Nanobody variants against an LprI-like domain

The target is the lysozyme inhibitor LprI-like N-terminal domain-containing protein from Burkholderiaceae.

Target sequence: MKNITIAALLFAVSTAAFSDGPAFNCAKASSKVEKMICADSTLSSADSVNADMYKEALQTTDNQNRVKQEQRQWLKMRNACQTADCISKAYDTRYNQFQHERLVNSGAVNLDGSTGH

Starting nanobody, numbered sequentially along the chain: QLQLVETGGGLVKPGGSLRLSCVVSGFTISFTWMAWVRQAPGKELEWVSSIYGKRGITYYEDSVKGRFTISTDNAKNTLYLQMSSLKPEDTAVYYCARGAFFPRSYDYWGQGTQVTVSS

Modelled complex:
Amino acid sequence: MKNITIAALLFAVSTAAFSDGPAFNCAKASSKVEKMICADSTLSSADSVNADMYKEALQTTDNQNRVKQEQRQWLKMRNACQTADCISKAYDTRYNQFQHERLVNSGAVNLDGSTGH
Amino acid sequence: QLQLVETGGGLVKPGGSLRLSCVVSGFTISFTWMAWVRQAPGKELEWVSSIYGKRGITYYEDSVKGRFTISTDNAKNTLYLQMSSLKPEDTAVYYCARGAFFPRSYDYWGQGTQVTVSS
Repeated sequence: MKNITIAALLFAVSTAAFSDGPAFNCAKASSKVEKMICADSTLSSADSVNADMYKEALQTTDNQNRVKQEQRQWLKMRNACQTADCISKAYDTRYNQFQHERLVNSGAVNLDGSTGH
Repeated sequence: QLQLVETGGGLVKPGGSLRLSCVVSGFTISFTWMAWVRQAPGKELEWVSSIYGKRGITYYEDSVKGRFTISTDNAKNTLYLQMSSLKPEDTAVYYCARGAFFPRSYDYWGQGTQVTVSS
């Protein structure tokens, strides 16, 4: 008697979230940085928020190549981290960049960071 | 225009409960880390709780865990703090804030609402 069928139902629930774009799968994490992120629930949450922000930026920008280039350069900086604190600061830096752009795109602030008044 | 307006503060006895509200205009709170921060008389600002509303990810300062609940109503663009089992040391001005979770850095916040826990 095989119980594999029950495990298949749990697997199907997870696949839709991965298709929308987390940067990596923890089962395939190979670098020290990726392993540190997967081992820390706060860093894992920061990565999921980063993926949300990146996806939204791609959907709303008039220049997708800029957003992709910025993300690649940011990932290079994050992956150079040696500590969890460095990784956390990298996520917060990128988060603030995304949030600033969202405020500029909505007209709430100007490009120089001032309010829209 | 960007505004955060806190309400729901007041005087409450120890062991009591209070719900703070923060109505936000000028940005959508569900895609933003939101926080409650407090300042007791003569003290520095103290982070209380944070939420990322889109995913329901929450964090609490150790002294409030199990007593306070942060939540959002994304349709009303409103942040809440449900406070229960209140203690005199919870007495503070409570601010609704927008900003990164770590380091906890806030770029916009409101005028605050006073919570006083006293016999």

All structures and binding outcomes here are computational predictions, and none has been measured.

What does R55H do in CDR2, where the binder's Arg55 lies against the target's Ser48 and forms a salt bridge with its Asp52? Predicted binding is reduced, so the starting design remains the incumbent. His55 hydrogen-bonds to target Asp20, Ser48 and Asp52, but a mostly neutral ring probably cannot replace a positive charge beside these acids.

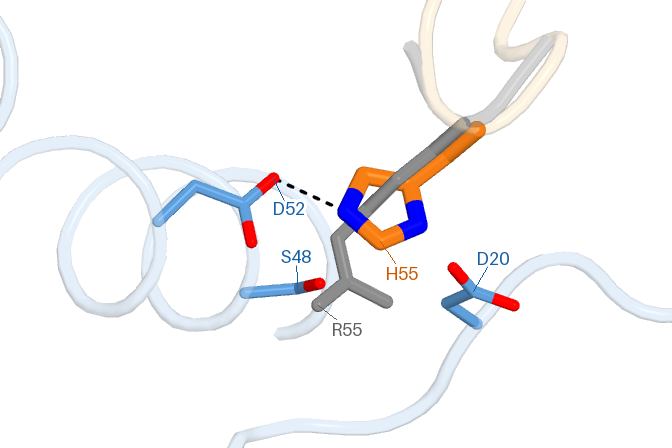
R55H with target Asp20, Ser48 and Asp52, showing the old side chain in gray, the new in orange and target residues in blue. In every panel, a dashed line is a polar contact in that particular model; the text counts only contacts that most of the models share.

How does T28W+F101S fare, given that Thr28 grazes target Arg102 and Phe101 rests on target Thr42? The pair is predicted to be tolerated, without displacing the incumbent. In a shifted pose, the Trp28 backbone bonds to Arg102 and Ser101 meets target Asp92. Binder Phe102 takes over at Thr42, perhaps compensating for the missing ring.

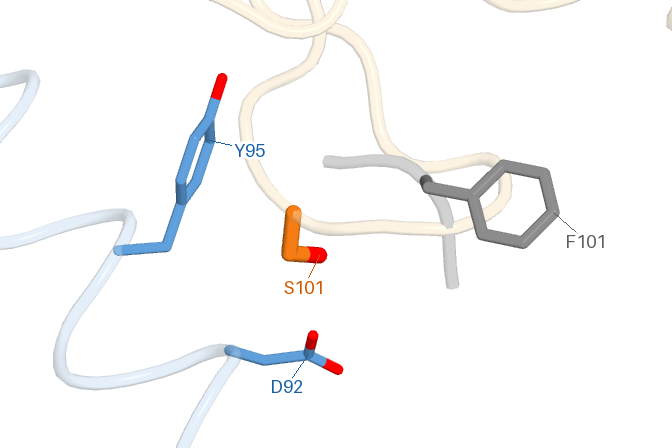
F101S with target Asp92 and Tyr95, the old binder overlaid on the new pose.

Does S30R+S105G+Y106F matter, when none of the original residues consistently touches the target? Predicted binding is essentially unchanged, and the incumbent stays. The replacements make no lasting contact either, which likely explains the result.

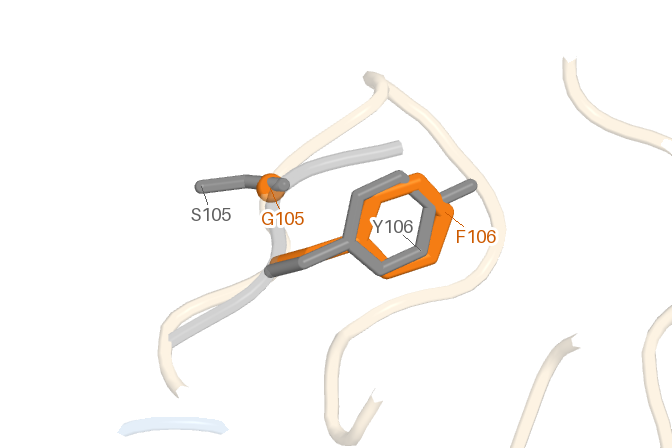
Y106F and S105G, with no target residue near enough to draw.

What follows from F31L+Y52I+R98S? Phe31 contacts target Met53, Gln99 and Arg102; Tyr52 covers target Val49 and Met53 and hydrogen-bonds to Asp52; Arg98 reaches target Gln99 and Leu103. The variant is a far poorer predicted binder and cannot be placed reliably. Losing the ring and hydroxyl of Tyr52 may contribute, though this round isolates no substitution.

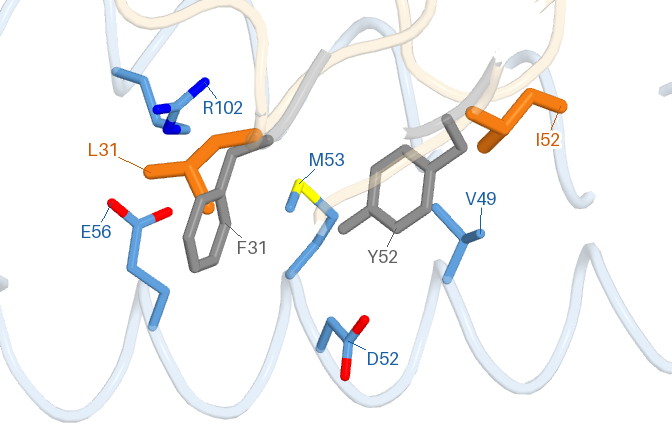
F31L and Y52I overlaid on the earlier pose, with target Val49, Asp52, Met53 and Arg102.

What about G26N+Y52R, which changes the same tyrosine and a glycine skimming target Leu103, Ser106 and Ala108? It underperforms badly in silico, with no dependable pose. Although arginine could pair with target Asp52, it probably suits the hydrophobic Val49 and Met53 less well than an aromatic ring does.

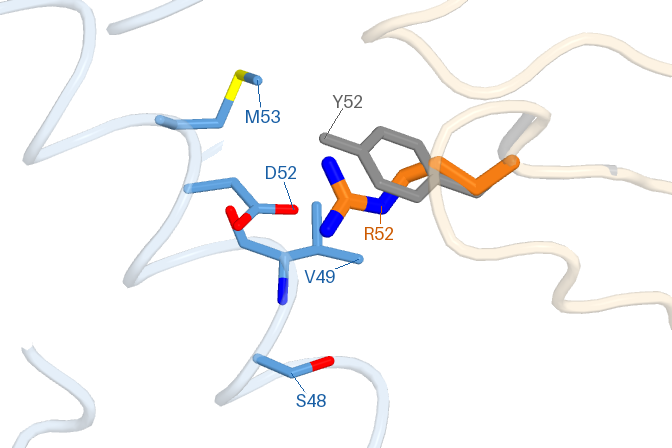
Y52R overlaid on the earlier pose, with target Ser48, Val49, Asp52 and Met53.

How does CDR3 respond to G99Y+F101Y+P103Y, where Gly99 brushes target Tyr95, and Phe101 and Pro103 meet target Thr42 and Asp92 respectively? The set is predicted to be damaging. Its placement is uncertain, but exchanging glycine and proline for bulky rings may distort the loop.

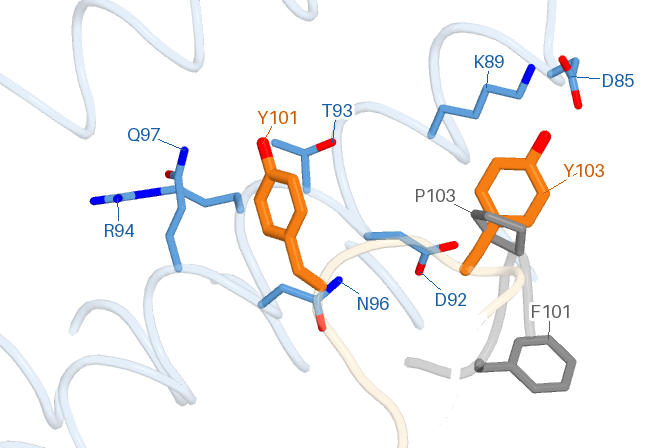
F101Y and P103Y overlaid on the earlier pose, with target residues including Lys89, Asp92 and Asn96.

What comes of F31I+Y52W, which replaces two rings touching target Met53, one also reaching Arg102 and the other Val49 and Asp52? Predicted binding is improved, and this becomes the incumbent. As the pose shifts, Ile31 meets target Glu56 and adds a backbone hydrogen bond to Arg102. Trp52 keeps the tyrosine's contacts and extends to target Tyr95. Broader packing may explain the gain, but neither substitution can be credited alone.

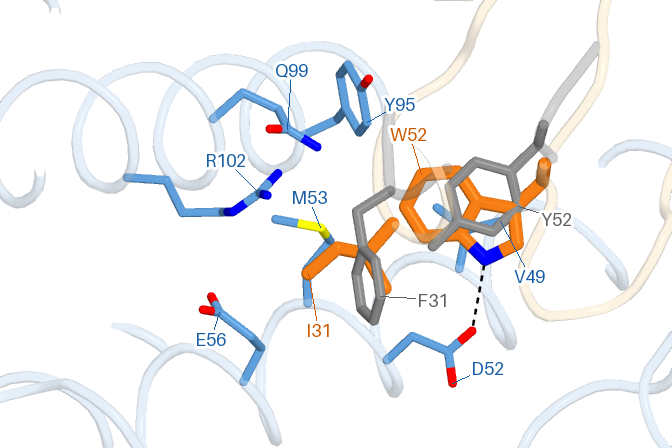
F31I and Y52W with target Val49, Asp52, Met53, Glu56, Tyr95 and Arg102.

With Phe101 now only brushing target Thr42, what does F101Q do? It is predicted to be tolerated and is not carried forward. Gln101 lightly touches target Thr42, Ser45 and Ala46, suggesting that the ring contributes little in this pose.

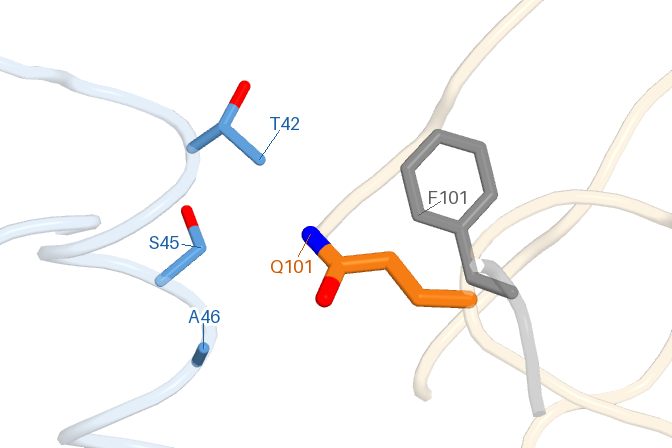
F101Q with target Thr42, Ser45 and Ala46.

How does F27L+I57V compare, shortening side chains that rest on target Leu103 and Ser45 respectively? It is far inferior by the score, and no trustworthy pose emerges. Both substitutions are chemically conservative, yet together they may loosen the fit at two separate parts of the interface.

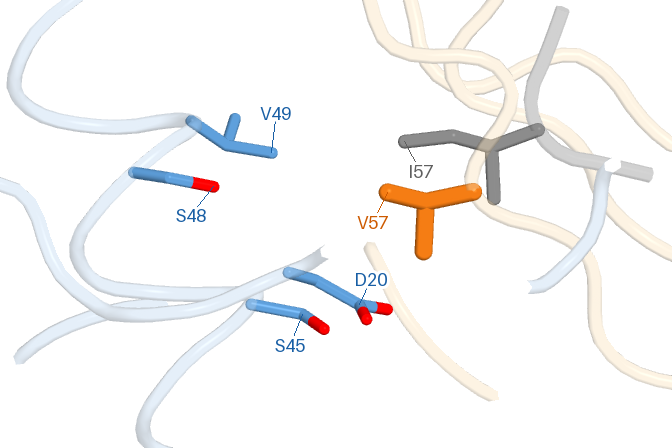
I57V with target Asp20, Ser45, Ser48 and Val49.

What is the effect of R98L, where the incumbent's Arg98 leans on target Leu103? This variant is a better predicted binder and becomes the incumbent. Leu98 itself hardly reaches Leu103, but the pose shifts: binder Leu2 makes a backbone-to-backbone hydrogen bond with target Ala108, and binder Phe27 gains contact with target Gln99. A shorter hydrophobic side chain may help these neighbours settle.

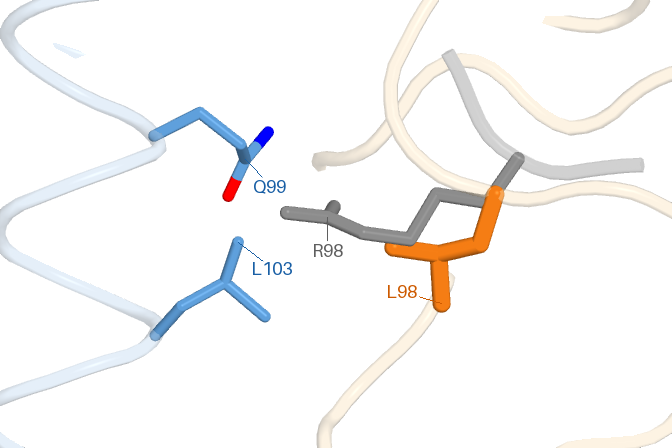
R98L with target Gln99 and Leu103.

Where does G26D+F27V rank, given that Gly26 skims target Ser106 and Ala108 while Phe27 nestles among target Gln99, Arg102, Leu103 and Ala108? Predicted binding is about the same, so the incumbent stands. Val27 retains only Leu103, but Asp26 now lies against Ala108, possibly offsetting the loss.

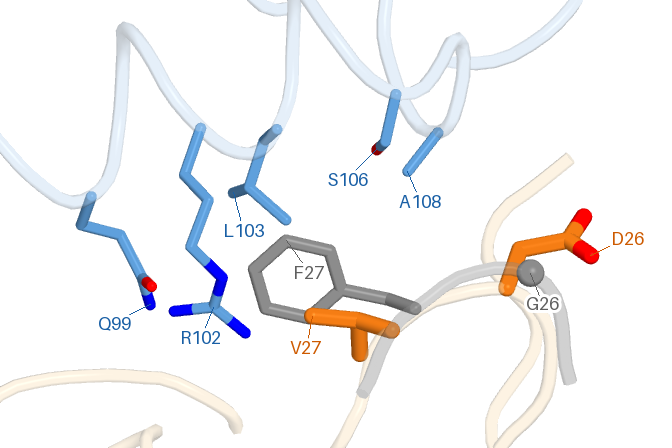
F27V and G26D with target Gln99, Arg102, Leu103, Ser106 and Ala108.

What happens with G26A+W33M, which alters that glycine and a tryptophan spanning target Val49 and Tyr95? The variant underperforms in silico. Ala26 remains peripheral, while Met33 keeps the packing and backbone hydrogen bond to Tyr95 but loses Val49. Binder Lys54 also loses its salt bridge to target Asp52. The missing indole is a plausible cause, though it is not tested alone.

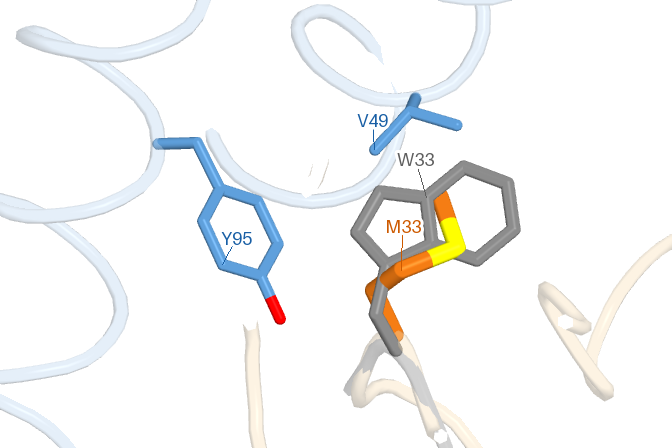
W33M with target Val49 and Tyr95.

How does CDR2 take W52R+R55Y+I57Y? Trp52 covers target Val49, Asp52, Met53 and Tyr95, Arg55 pairs with Asp52, and Ile57 touches target Ser45. Predicted binding is sharply reduced. There is no reliable pose to inspect, but the result echoes earlier rounds that remove the ring at binder position 52 or the charge at 55.

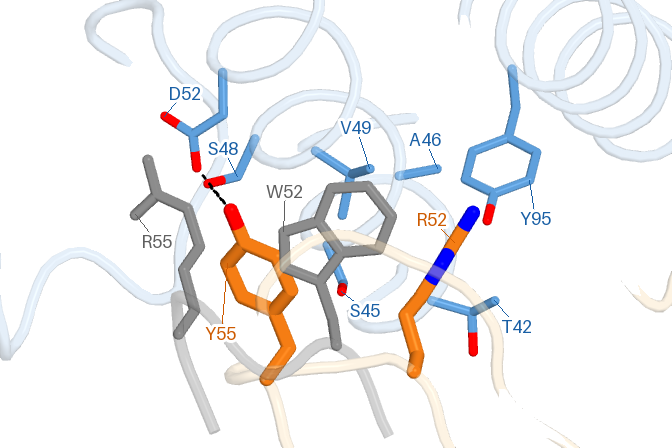
W52R and R55Y with target residues including Ser48, Val49, Asp52 and Tyr95.

What does F27W+W33I do, enlarging the ring beside target Leu103 and removing the one across target Val49 and Tyr95? It is predicted to be severely damaging. Trp27 contacts target Arg102, Leu103 and Ser106, while Ile33 holds Tyr95 but not Val49. Binder Thr28 loses its bond to Arg102, and Ile31 its packing against target Glu56 and Arg102, suggesting that CDR1 sits less well.

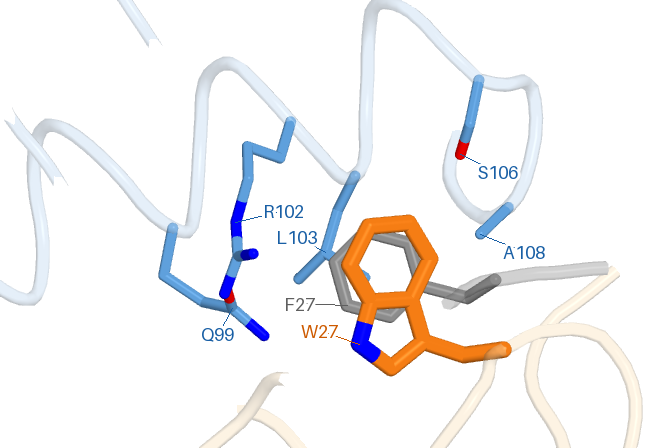
F27W with target Gln99, Arg102, Leu103, Ser106 and Ala108.

And I31F+W33F, with Ile31 lying against target Glu56 and Arg102, and Trp33 against target Val49 and Tyr95? This is a much poorer predicted binder. Phe33 keeps both partners, whereas the Phe31 side chain trades Arg102 for target Asp52. Binder Lys54 loses its salt bridge and Arg55 its contact with target Ser48, so the cost may come from a shifted pose that disturbs CDR2.

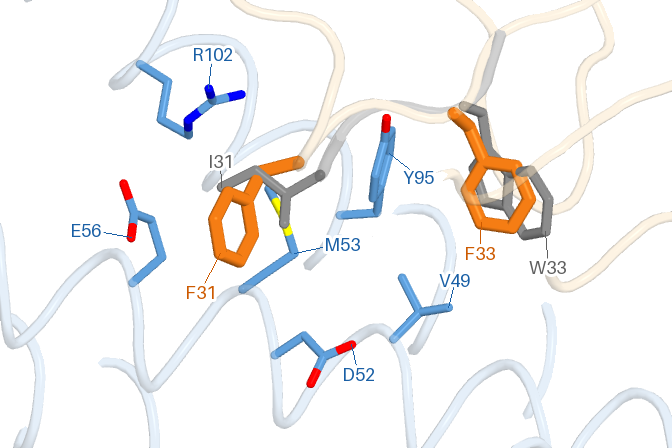
I31F and W33F with target Val49, Asp52, Met53, Glu56, Tyr95 and Arg102.

What results from I31F+W33F+L98R, which also replaces the leucine grazing target Leu103? It is far inferior to the incumbent by the score, and its pose is too uncertain for contacts to explain why. It does combine an unfavourable pair with the reversal of a favourable substitution.

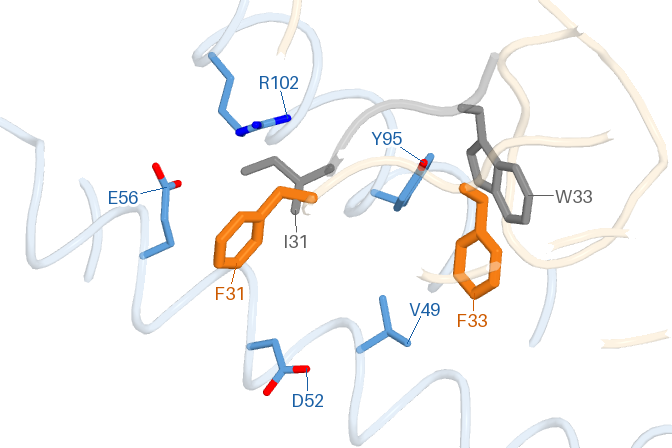
I31F and W33F with target Val49, Asp52, Glu56, Tyr95 and Arg102.

How does W52Y+F101Q+P103S fare, when Trp52 spans target Val49, Asp52, Met53 and Tyr95, and neither Phe101 nor Pro103 now holds a consistent contact? It outperforms the incumbent in silico and replaces it. Tyr52 keeps Val49 and the hydrogen bond to Asp52. Gln101 bonds to the backbone of target Thr42 and touches Ala46, while the backbones of Gln101 and Ser103 both bond to target Asp92. Removing proline frees a backbone NH and may let CDR3 refit. F101Q alone is neutral in an earlier round, and the gain cannot be assigned to one substitution.

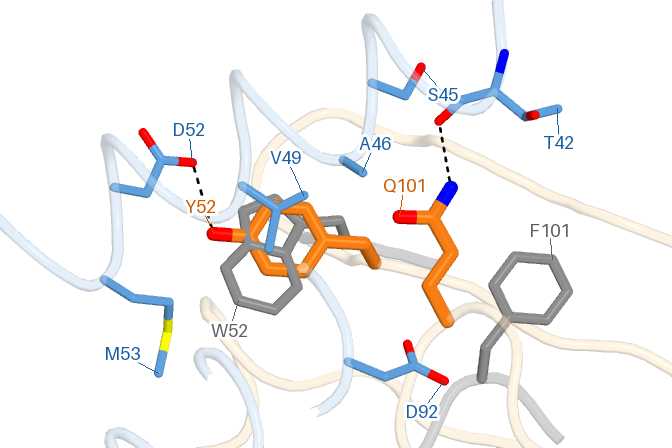
W52Y and F101Q with target Thr42, Ala46, Val49, Asp52 and Asp92.

This variant is the best overall, carrying F31I+R98L+F101Q+P103S relative to the start, and it is a far better predicted binder than that design, with a confidently modelled interface.

Final sequence: QLQLVETGGGLVKPGGSLRLSCVVSGFTISITWMAWVRQAPGKELEWVSSIYGKRGITYYEDSVKGRFTISTDNAKNTLYLQMSSLKPEDTAVYYCALGAQFSRSYDYWGQGTQVTVSS

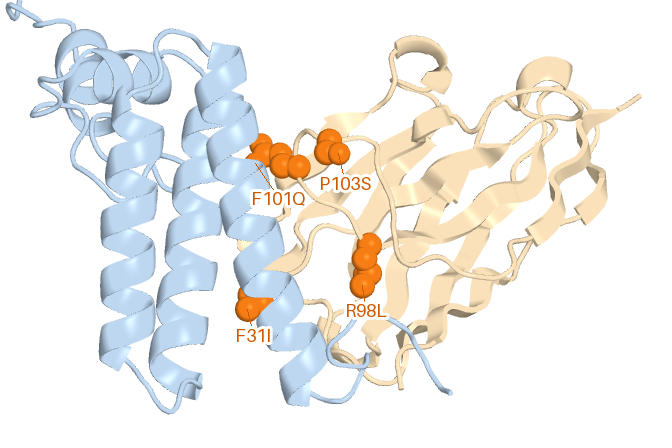
The whole final complex, with the target pale blue, the binder pale orange and side chains that differ from the start as orange spheres.

Against this largely helical site, the predictions favor an aromatic centre on the binder: Trp33 across target Val49 and Tyr95, and tyrosine or tryptophan at position 52, covering Val49 while hydrogen-bonding to target Asp52. Binder Arg55 supplies a positive charge for the same aspartate.

On one flank, they favor hydrophobic binder residues: Phe27 against target Leu103, Ile31 among target Met53, Glu56 and Arg102, and leucine over arginine at 98, with Leu2 reaching target Ala108. On the other, they favor a CDR3 with polar Gln101 and Ser103 that offers its backbone to target Asp92, while binder Phe102 covers target Thr42, Ala46 and Ser88. Binder positions 30, 105 and 106 tolerate the substitutions tried.

The predictions argue against histidine at binder position 55. On the evidence of combined substitutions only, they also discourage replacing Trp33, putting a non-aromatic residue at 52, shortening Phe27 and Ile57 together, or crowding CDR3 with tyrosines.